# Antibody Fv substitutions against a Giardia ubiquitin-like protein

Target, a ubiquitin-like domain-containing protein from Giardia intestinalis: MLYILVKRDKDSYYLLVDPAERVDSICRILGRLIGNDPQDIQLLLNGQPIDADLGIFDLDLDEYSTVTYKLRTIVSHDAEMKPVYEYI

Starting Fv, with heavy chain (HC) and light chain (LC) each numbered sequentially: VH: QVQLKQSDAELVKPGASVKISCKASGYTDTDPRSHWVKQKPEQGLDWIGYIRDENGIKKYNEKFKDKVTLTADKSSSTASMHLNSLTSEDSAVYFCKRRIVSIRYWGQGTTLTVSS VL: DILMTQSHKFMSTSVGDRVSITCKASQDIKMAFAWYQQKPGRSPKVLIYSASRRSTGVPDRFTGSGSGTDFTLTISNVQSEDLTDYFCQQYYRFPFTFGVGTKLELK

The two are predicted to dock like this:
């Protein structure tokens, strides 16, 4: 098990994660805490988006690592009536 | 693009010490770990350890803890490996590497030759 | 320490063939496993990470499979540039460890 710091603006959470899991497990844990659908959470490391299907072991994290996140929201719909998202 | 440039090949005598450096360029994030790996000719790789560039926290493979000292200088984006009390068993190519999300970056390698 | 065993130091093949290189971990490492290719005088290149995910720019003829303790790199339609060295690695727990390598040679 690994503690990581997950931050957005002034909000910070220390999450206990299982490194044997995929990154989407972080989104699920965080989503429960902040009341968001995990699919609306984009995690970033070193300013780069993290694919939710990556293994947590692939991120080379330790207890001093900081992960950031953005939240997506619907801002419009395209010509096929599919949602267009913005990350904030 | 991120590049890791290592110091030049070294030819040294037994008993001496050497410092191998690894300078990162094209990198904008402040929190990577620099890993070090040893490769002897026609052999696999040995993981030596890592240093966290931001705060100098490090972890050693037990088999290298008395041979190797890792340091990092954040202001110059340079991680370094100091090897002491050199013997012919230390002759190898040494690599630094970093992992940024899904991309794995390796330095070009530094050949160390310990010869009488 | 977790021992990574590649049972064949050398394997012979022909261009166009299908070859499989195996690696066994001494304990369960889940999917914290990578395959590397190394050409003479060059740095290692990661082919596969997370046991089965191809690294960017790696041709799809390279396929990784397995989990736990038994891992396989399969090269379909072998090309002449594939005739080089392959290493496995675990990154499940420290110290990270590597197999001794398998050299793929022309038959």
């Amino acid at each position: 098990m690994l503690y990581i710091l997950v931050k957005r603006d002034k909000d910070s959470y220390y999450l206990l994660v299982d490194p044997a899991e995929r990154v989407d497990s972080i989104c699920r844990i965080l989503g429960r805490l902040i009341g968001n659908d995990p699919q609306d959470i984009q995690l970033l490391l070193n300013g780069q988006p993290i694919d939710a299907d990556l293994g947590i072991f692939d991120l080379d994290l330790d207890e001093y690592s900081t992960v950031t996140y953005k939240l997506r929201t619907i801002v419009s719909h395209d010509a096929e009536m599919k949602p267009v998202y913005e990350y904030i | 693009q991120v590049q890791l440039k290592q110091s030049d090949a070294e030819l040294v005598k037994p008993g001496a010490s050497v410092k191998i450096s690894c300078k990162a360029s094209g990198y904008t994030d402040t929190d990577p770990r620099s890993h070090w790996v040893k490769q002897k000719p026609e052999q696999g790789l040995d993981w030596i350890g890592y240093i966290r560039d931001e705060n100098g926290i490090k972890k050693y493979n037990e088999k290298f803890k008395d041979k190797v000292t890792l340091t990092a200088d954040k202001s110059s984006s340079t991680a370094s490996m100091h090897l002491n009390s050199l013997t012919s068993e230390d002759s190898a190519v040494y690599f630094c590497k970093r992992r940024i999300v899904s991309i794995r970056y390796w330095g070009q390698g530094t050949t160390l030759t310990v010869s009488s | 320490d977790i021992l990574m065993t590649q049972s064949h130091k050398f394997m012979s093949t022909s261009v166009g063939d299908r070859v499989s290189i195996t690696c066994k971990a001494s304990q369960d490492i889940k999917m914290a496993f990578a395959w590397y290719q190394q050409k003479p005088g060059r740095s290692p290149k990661v082919l596969i990470y997370s046991a089965s995910r191809r690294s960017t720019g790696v041709p799809d003829r390279f396929t990784g499979s397995g989990s736990g303790t038994d891992f396989t790199l399969t090269i379909s339609n072998v090309q002449s540039e594939d005739l080089t060295d392959y290493f496995c690695q675990q990154y499940y727990r420290f110290p990270f460890t590597f197999g001794v390598g398998t050299k793929l040679e022309l038959k």

All structures were modeled, so every binding effect described here is a prediction rather than a measurement.

## Contacts around target D58 and Y64

In step 1, HC D29E/LC Y49R was predicted to be harmless. LC Y49, a framework residue, had packed against target L54 and D58, whereas the arginine formed a salt bridge with D58. HC residue 29 only grazed target N46 in either form. Nearby HC T30 gained a hydrogen bond to N46, while HC R99 lost one to the backbone of target F57. These exchanges may have offset one another, and the parent sequence was retained.

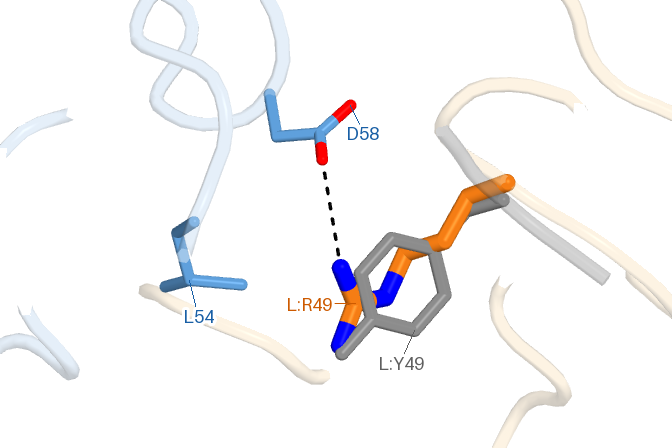
LC Y49R beside target L54 and D58, with the old side chain in gray, the new one in orange and target residues in blue. These views use one predicted model apiece and draw its polar contacts as dashes; the discussion ignores those that don't recur across predictions.

Predicted affinity fell with HC N55W in step 2, and the substitution was dropped. The CDR-H2 asparagine had made only marginal contact with target Y64. The variant could not be placed reliably on the target, so poor accommodation of the bulky indole remained a conjecture.

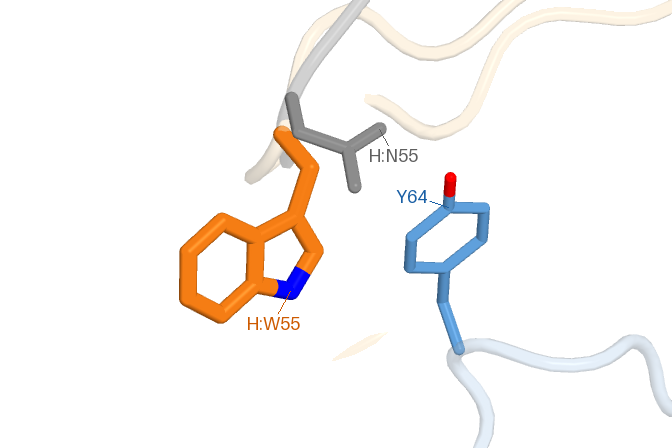
HC N55W near target Y64.

Step 3, HC R33Y/LC S50N, was predicted to be very harmful and was rejected. In the parent sequence, HC R33 of CDR-H1 formed salt bridges with target D60 and D62, and LC S50 of CDR-L2 hydrogen-bonded to target D58. No dependable binding mode emerged. Removing a positive charge from an acidic patch was a plausible cause, although the two effects were not separated.

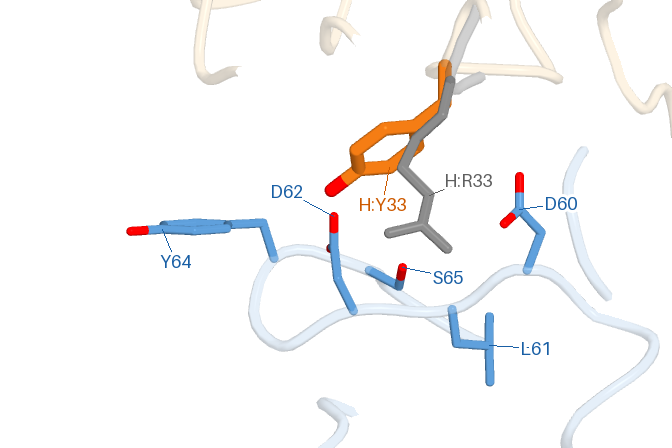
HC R33Y, laid onto the earlier design's pose, with target D60, L61, D62, Y64 and S65.

HC S102G, in step 4, was expected to enhance affinity and entered the parent sequence. The CDR-H3 serine had brushed target L54, and the glycine lay just as loosely against target D58 and L59. However, neighboring HC V101 now packed on target I50, and HC T30 on target N46. Glycine permits backbone conformations that other residues disfavor, which may have let the loop settle against the target.

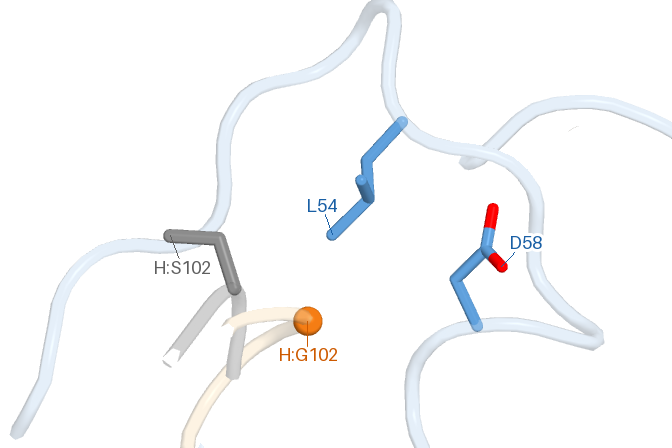
HC S102G with target L54 and D58.

## Target D62 and the surface from D51 to D58

Predicted affinity fell sharply in step 5 with HC R52I/I57L, which was discarded. HC R52 in CDR-H2 had formed a salt bridge with target D62 and a hydrogen bond to the backbone of target Y64, and both replaced residues had packed on Y64. The variant's orientation was uncertain. An isoleucine side chain can supply neither polar interaction, but the leucine may also have contributed.

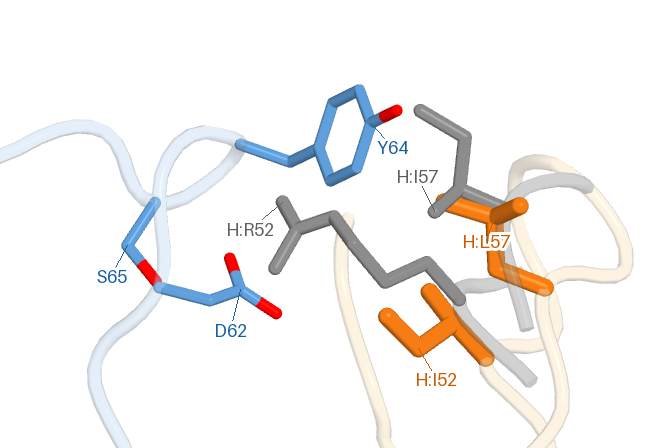
HC R52I/I57L with target D62, Y64 and S65.

Step 6 introduced HC R33N alone and was predicted to diminish binding greatly. The arginine had paired with target D60 and D62 and hydrogen-bonded to the backbone of D60 and L61. With asparagine, no convincing complex was obtained. Together with step 3, this suggested that polarity was insufficient without arginine's reach and charge. HC R33 was kept.

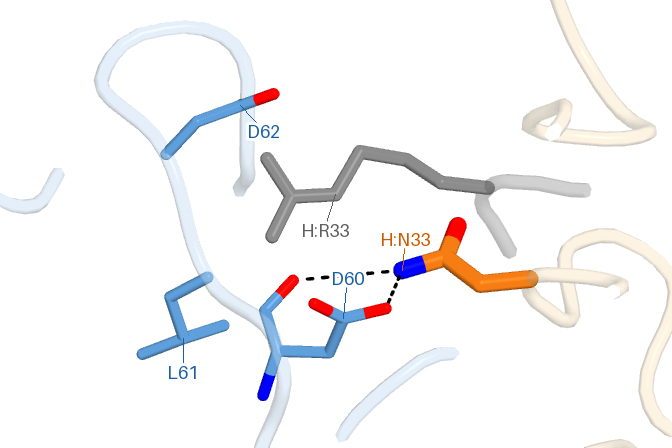
HC R33N with target D60, L61 and D62.

In step 7, LC Y49I/R53Y left predicted affinity about the same and was not adopted. LC I49 still packed on target L54 but lost the tyrosine's contact with D58. LC R53 had engaged target D53, including its backbone, whereas the new tyrosine hydrogen-bonded to target D51 and packed on D51, D53 and L54. Across the interface, HC V101 gained contact with target L45 and HC R33 lost its salt bridge to D60. The surface around L54 thus appeared to accept more than one arrangement.

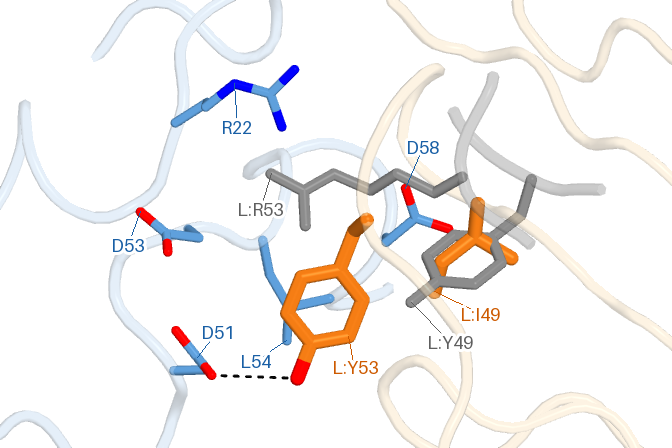
LC Y49I/R53Y with target R22, D51, D53, L54 and D58.

LC R53G/Y91D, in step 8, was expected to reduce affinity severely and was rejected. LC Y91 in CDR-L3 had packed on target F57 and D58 and hydrogen-bonded to D58, while LC R53 had contacted target D53. The model gave no trustworthy placement. Aspartate would remove the ring and put a negative charge near D58, and glycine would remove the other side chain entirely, so either could have mattered.

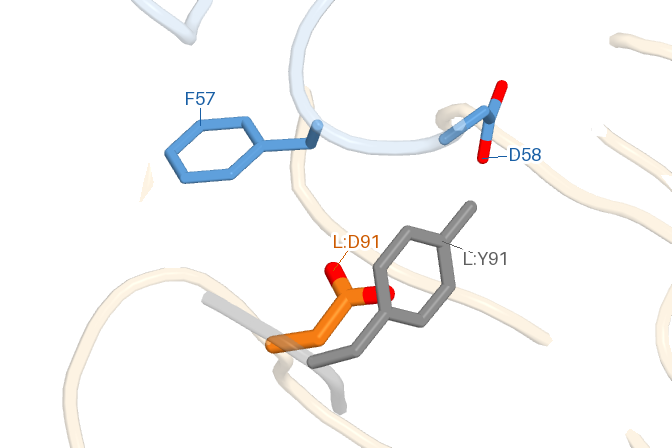
LC Y91D with target F57 and D58.

## The heavy-chain loops and the light chain around target F57

Step 9, HC S34I, was predicted to be harmful and was not kept. Neither residue made steady contact with the target, but adjacent HC H35 lost its packing on target D60. Any effect was probably indirect, perhaps through the positioning of CDR-H1.

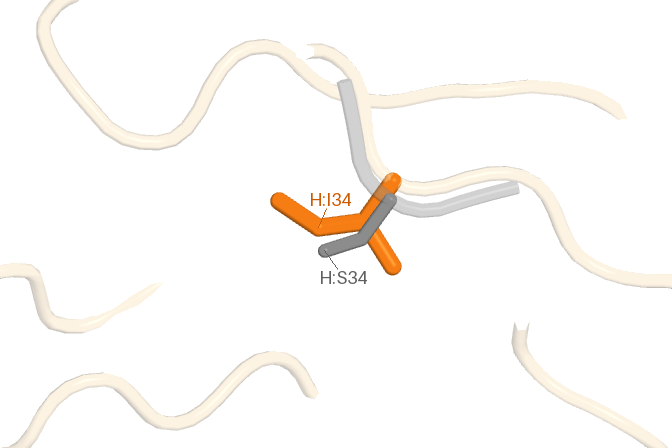
HC S34I, with no target residue close enough to be drawn.

Predicted affinity rose in step 10 with LC S55D/Y92L, and both substitutions were carried forward. LC Y92 had packed on target F57, whereas leucine reached both F57 and A20, a reasonable match for these nonpolar side chains. LC residue 55 had no stable target contact before or after. Heavy-chain contacts also shifted: HC D29, R33 and Y50 gained hydrogen bonds to target N46, S65 and D62, respectively, while R33 lost its salt bridge to D60. The gain could not be assigned to either substitution alone.

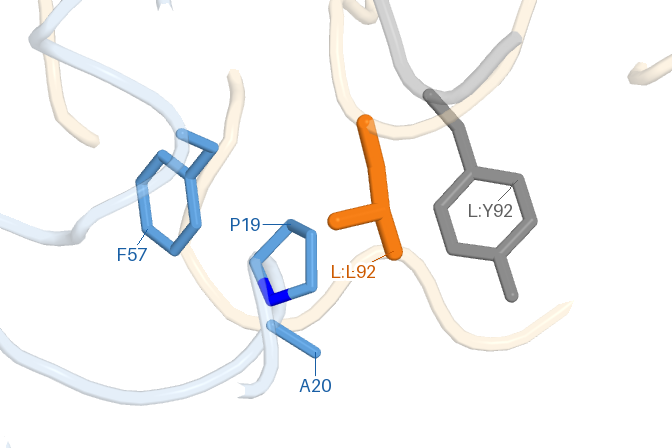
LC Y92L with target P19, A20 and F57.

In step 11, HC R52Y/LC R53H was predicted to diminish binding substantially, and the parent sequence stood. The heavy-chain arginine had formed a salt bridge with target D62, and the light-chain arginine another with target D51. How the variant would sit was unresolved. Tyrosine and histidine are both mostly uncharged at neutral pH, so lost charge pairing was a likely explanation.

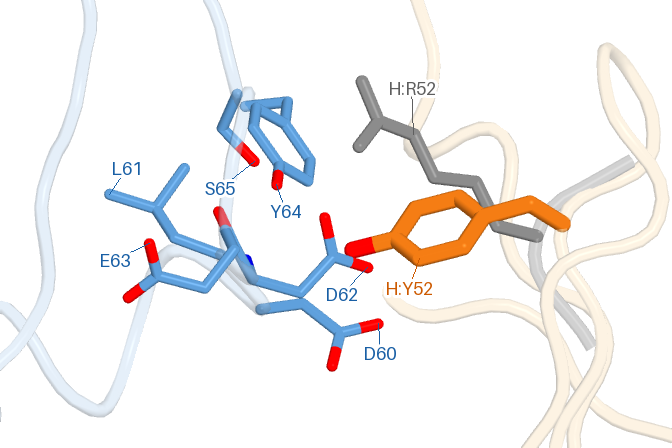
HC R52Y, laid onto the earlier design's pose, with target D60 through S65.

HC I57L/LC Y91H, in step 12, was expected to reduce affinity and was set aside. HC residue 57 moved from a glancing contact with target Y64 to packing on D62. LC H91 preserved the packing on target F57 and D58 but lacked the tyrosine's hydrogen bond to D58. HC R33 regained its salt bridge to target D60 and lost its hydrogen bond to S65. The shorter reach of histidine may have been responsible, though it was not tested alone.

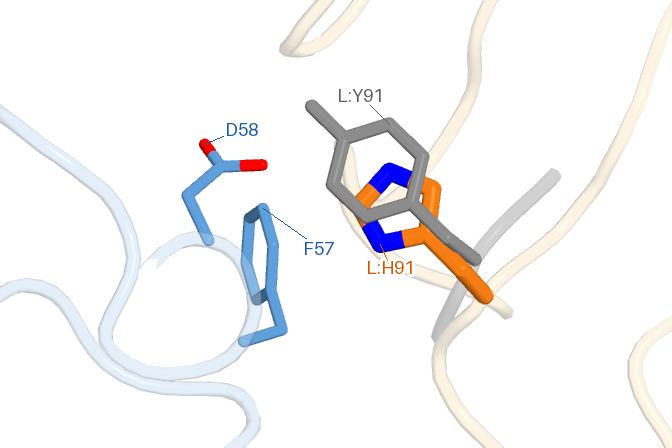
LC Y91H with target F57 and D58.

Step 13, HC P32Y/R99I, was predicted to boost binding and became the parent sequence. HC P32 in CDR-H1 had no persistent target contact, whereas tyrosine packed on target L45 and N46. HC R99 in CDR-H3 had hydrogen-bonded to the backbone of target D58 and L59, while isoleucine retained only packing on D60. Hydrogen bonding to N46 passed from HC D29 and T30 to the backbone of HC D31. HC R33 recovered its salt bridge to D60, and HC H35 packed on the same residue. The added aromatic surface and tighter engagement of D60 may have outweighed the lost hydrogen bonds, but the substitutions were not separated.

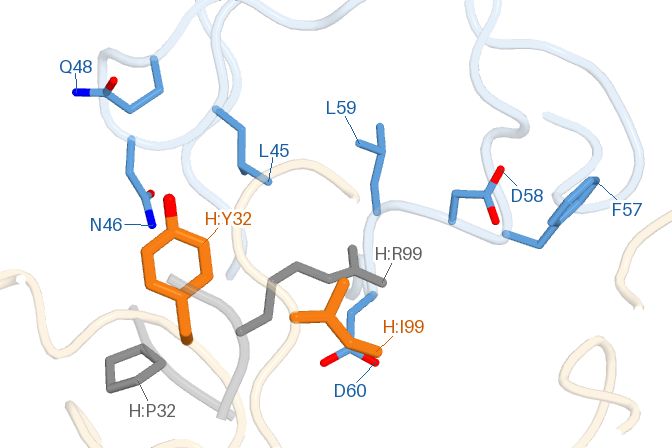
HC P32Y/R99I with target L45, N46, Q48 and F57 through D60.

HC S34I was repeated on this parent sequence in step 14 and was predicted to be harmless. Residue 34 again made no lasting target contact, while HC R52 gained packing on target D62 and lost a hydrogen bond to S65. Unlike in step 9, HC H35 kept its packing on D60, suggesting that the effect depended on the surrounding sequence. Serine was retained.

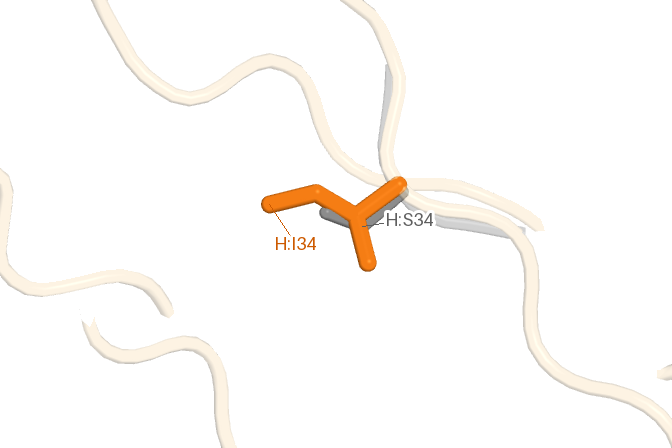
HC S34I, shown without target residues because none lies close enough.

## The F57–D58 patch and the D62 loop

Predicted affinity fell with LC Y91K in step 15, so the tyrosine stayed. Lysine formed a salt bridge with target D58 but gave up the ring's packing on F57 and D58, and new contact between LC S50 and F57 did not compensate. Considered with the aspartate and histidine variants, this suggested that the site favored a ring and a hydrogen bond together over charge alone.

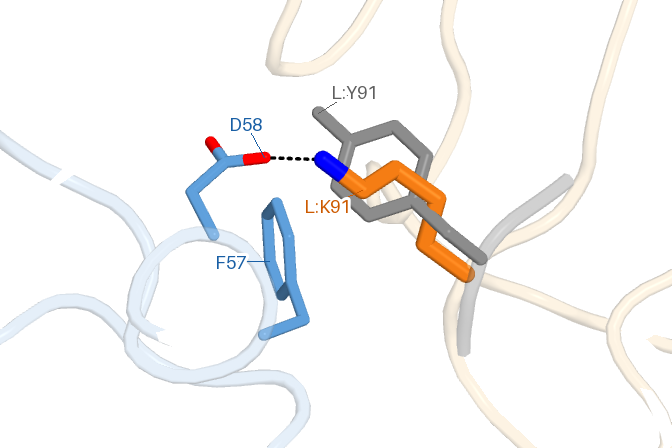
LC Y91K with target F57 and D58.

Step 16, LC K30Y/Y91K, was predicted to be harmful and was rejected. LC Y30 in CDR-L1 packed on target A20, as the lysine had, and LC K91 again exchanged packing on target F57 for a salt bridge with D58. LC R53 gained a salt bridge with target D53. Given step 15, Y91K was the likelier cause, and K30Y did not rescue it.

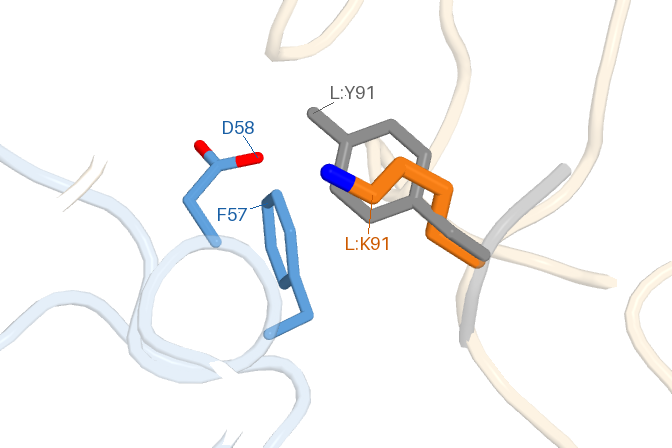
LC Y91K from the double substitution, with target F57 and D58.

In step 17, HC I100Q/LC M31K was expected to leave affinity essentially unchanged and was not adopted. HC residue 100 had no steady target contact in either form. LC M31 had packed on target F57, whereas lysine lay near the similarly charged target R22. That exchange looked unfavorable, and the contacts did not explain why it was tolerated.

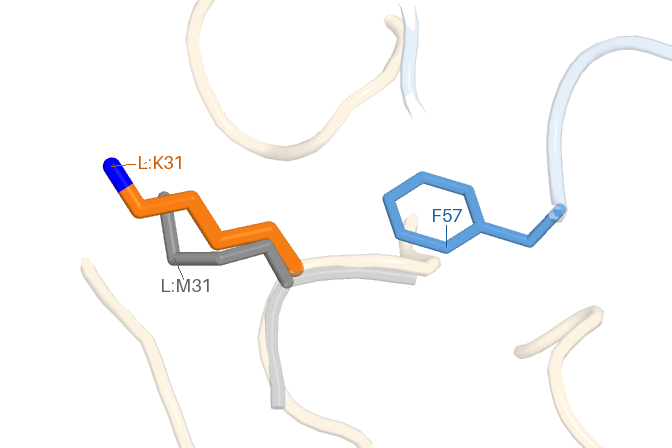
LC M31K beside target F57.

HC R52F, in step 18, was predicted to diminish binding and was discarded. The arginine had formed a salt bridge with target D62, packed on Y64 and hydrogen-bonded to S65, while phenylalanine held no steady contact. HC R33 also lost its salt bridges to D60 and D62, and HC I57 its packing on Y64. New hydrogen bonds from HC Y50 to D62 and HC R33 to S65 did not make up the loss. In line with steps 5 and 11, this single substitution pointed to a preference for arginine at HC position 52.

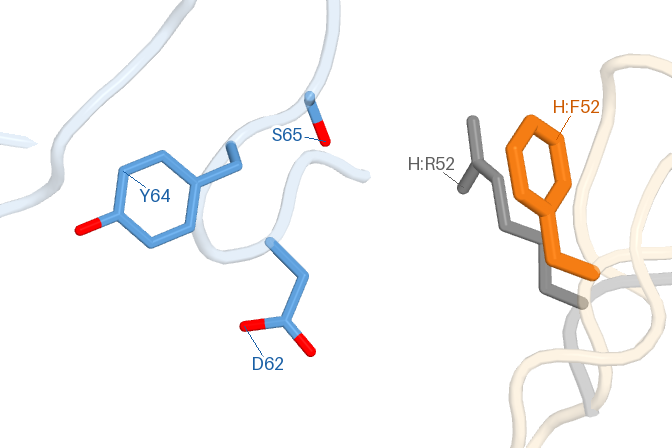
HC R52F with target D62, Y64 and S65.

## The complete interface

The best design came from step 13 and carried HC P32Y/R99I/S102G and LC S55D/Y92L. Its interface was modeled with confidence, and its predicted binding was far better than that of the starting Fv.

Final sequence: VH: QVQLKQSDAELVKPGASVKISCKASGYTDTDYRSHWVKQKPEQGLDWIGYIRDENGIKKYNEKFKDKVTLTADKSSSTASMHLNSLTSEDSAVYFCKRIIVGIRYWGQGTTLTVSS VL: DILMTQSHKFMSTSVGDRVSITCKASQDIKMAFAWYQQKPGRSPKVLIYSASRRDTGVPDRFTGSGSGTDFTLTISNVQSEDLTDYFCQQYLRFPFTFGVGTKLELK

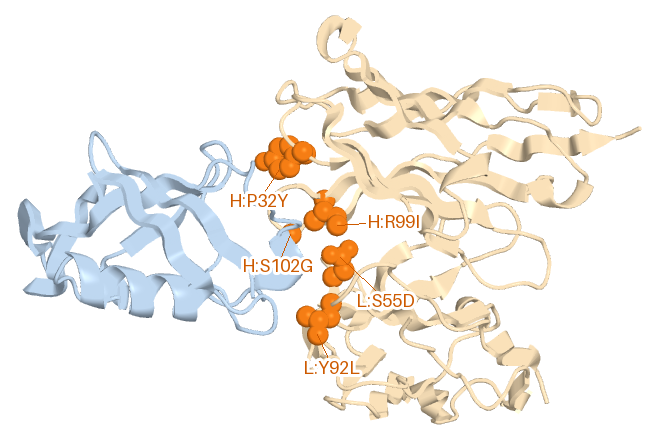
The whole final complex, with the target in pale blue, the binder in pale orange and side chains that differ from the start as orange spheres.

The predictions favored a binder that met the acidic target residues D60 and D62 with long, positively charged side chains at HC R33 and R52, supported by a hydrogen bond from HC H35. At target F57 and D58, they favored LC Y91, which combined aromatic packing with a hydrogen bond. LC S50 and HC R104 also engaged D58, although neither was varied alone.

Around this center, the favored design used hydrophobic or aromatic packing: HC Y32 on target L45 and N46, HC I99 on D60, HC V101 on Q48 and I50, and LC L92 on A20. Glycine was preferred to serine at HC 102, possibly for its backbone freedom. LC positions 49 and 53 tolerated some alternatives.

The predictions argued against uncharged replacements at HC 33 or 52, tryptophan at HC 55, and trading the ring of LC Y91 for a charge, even one that formed a salt bridge.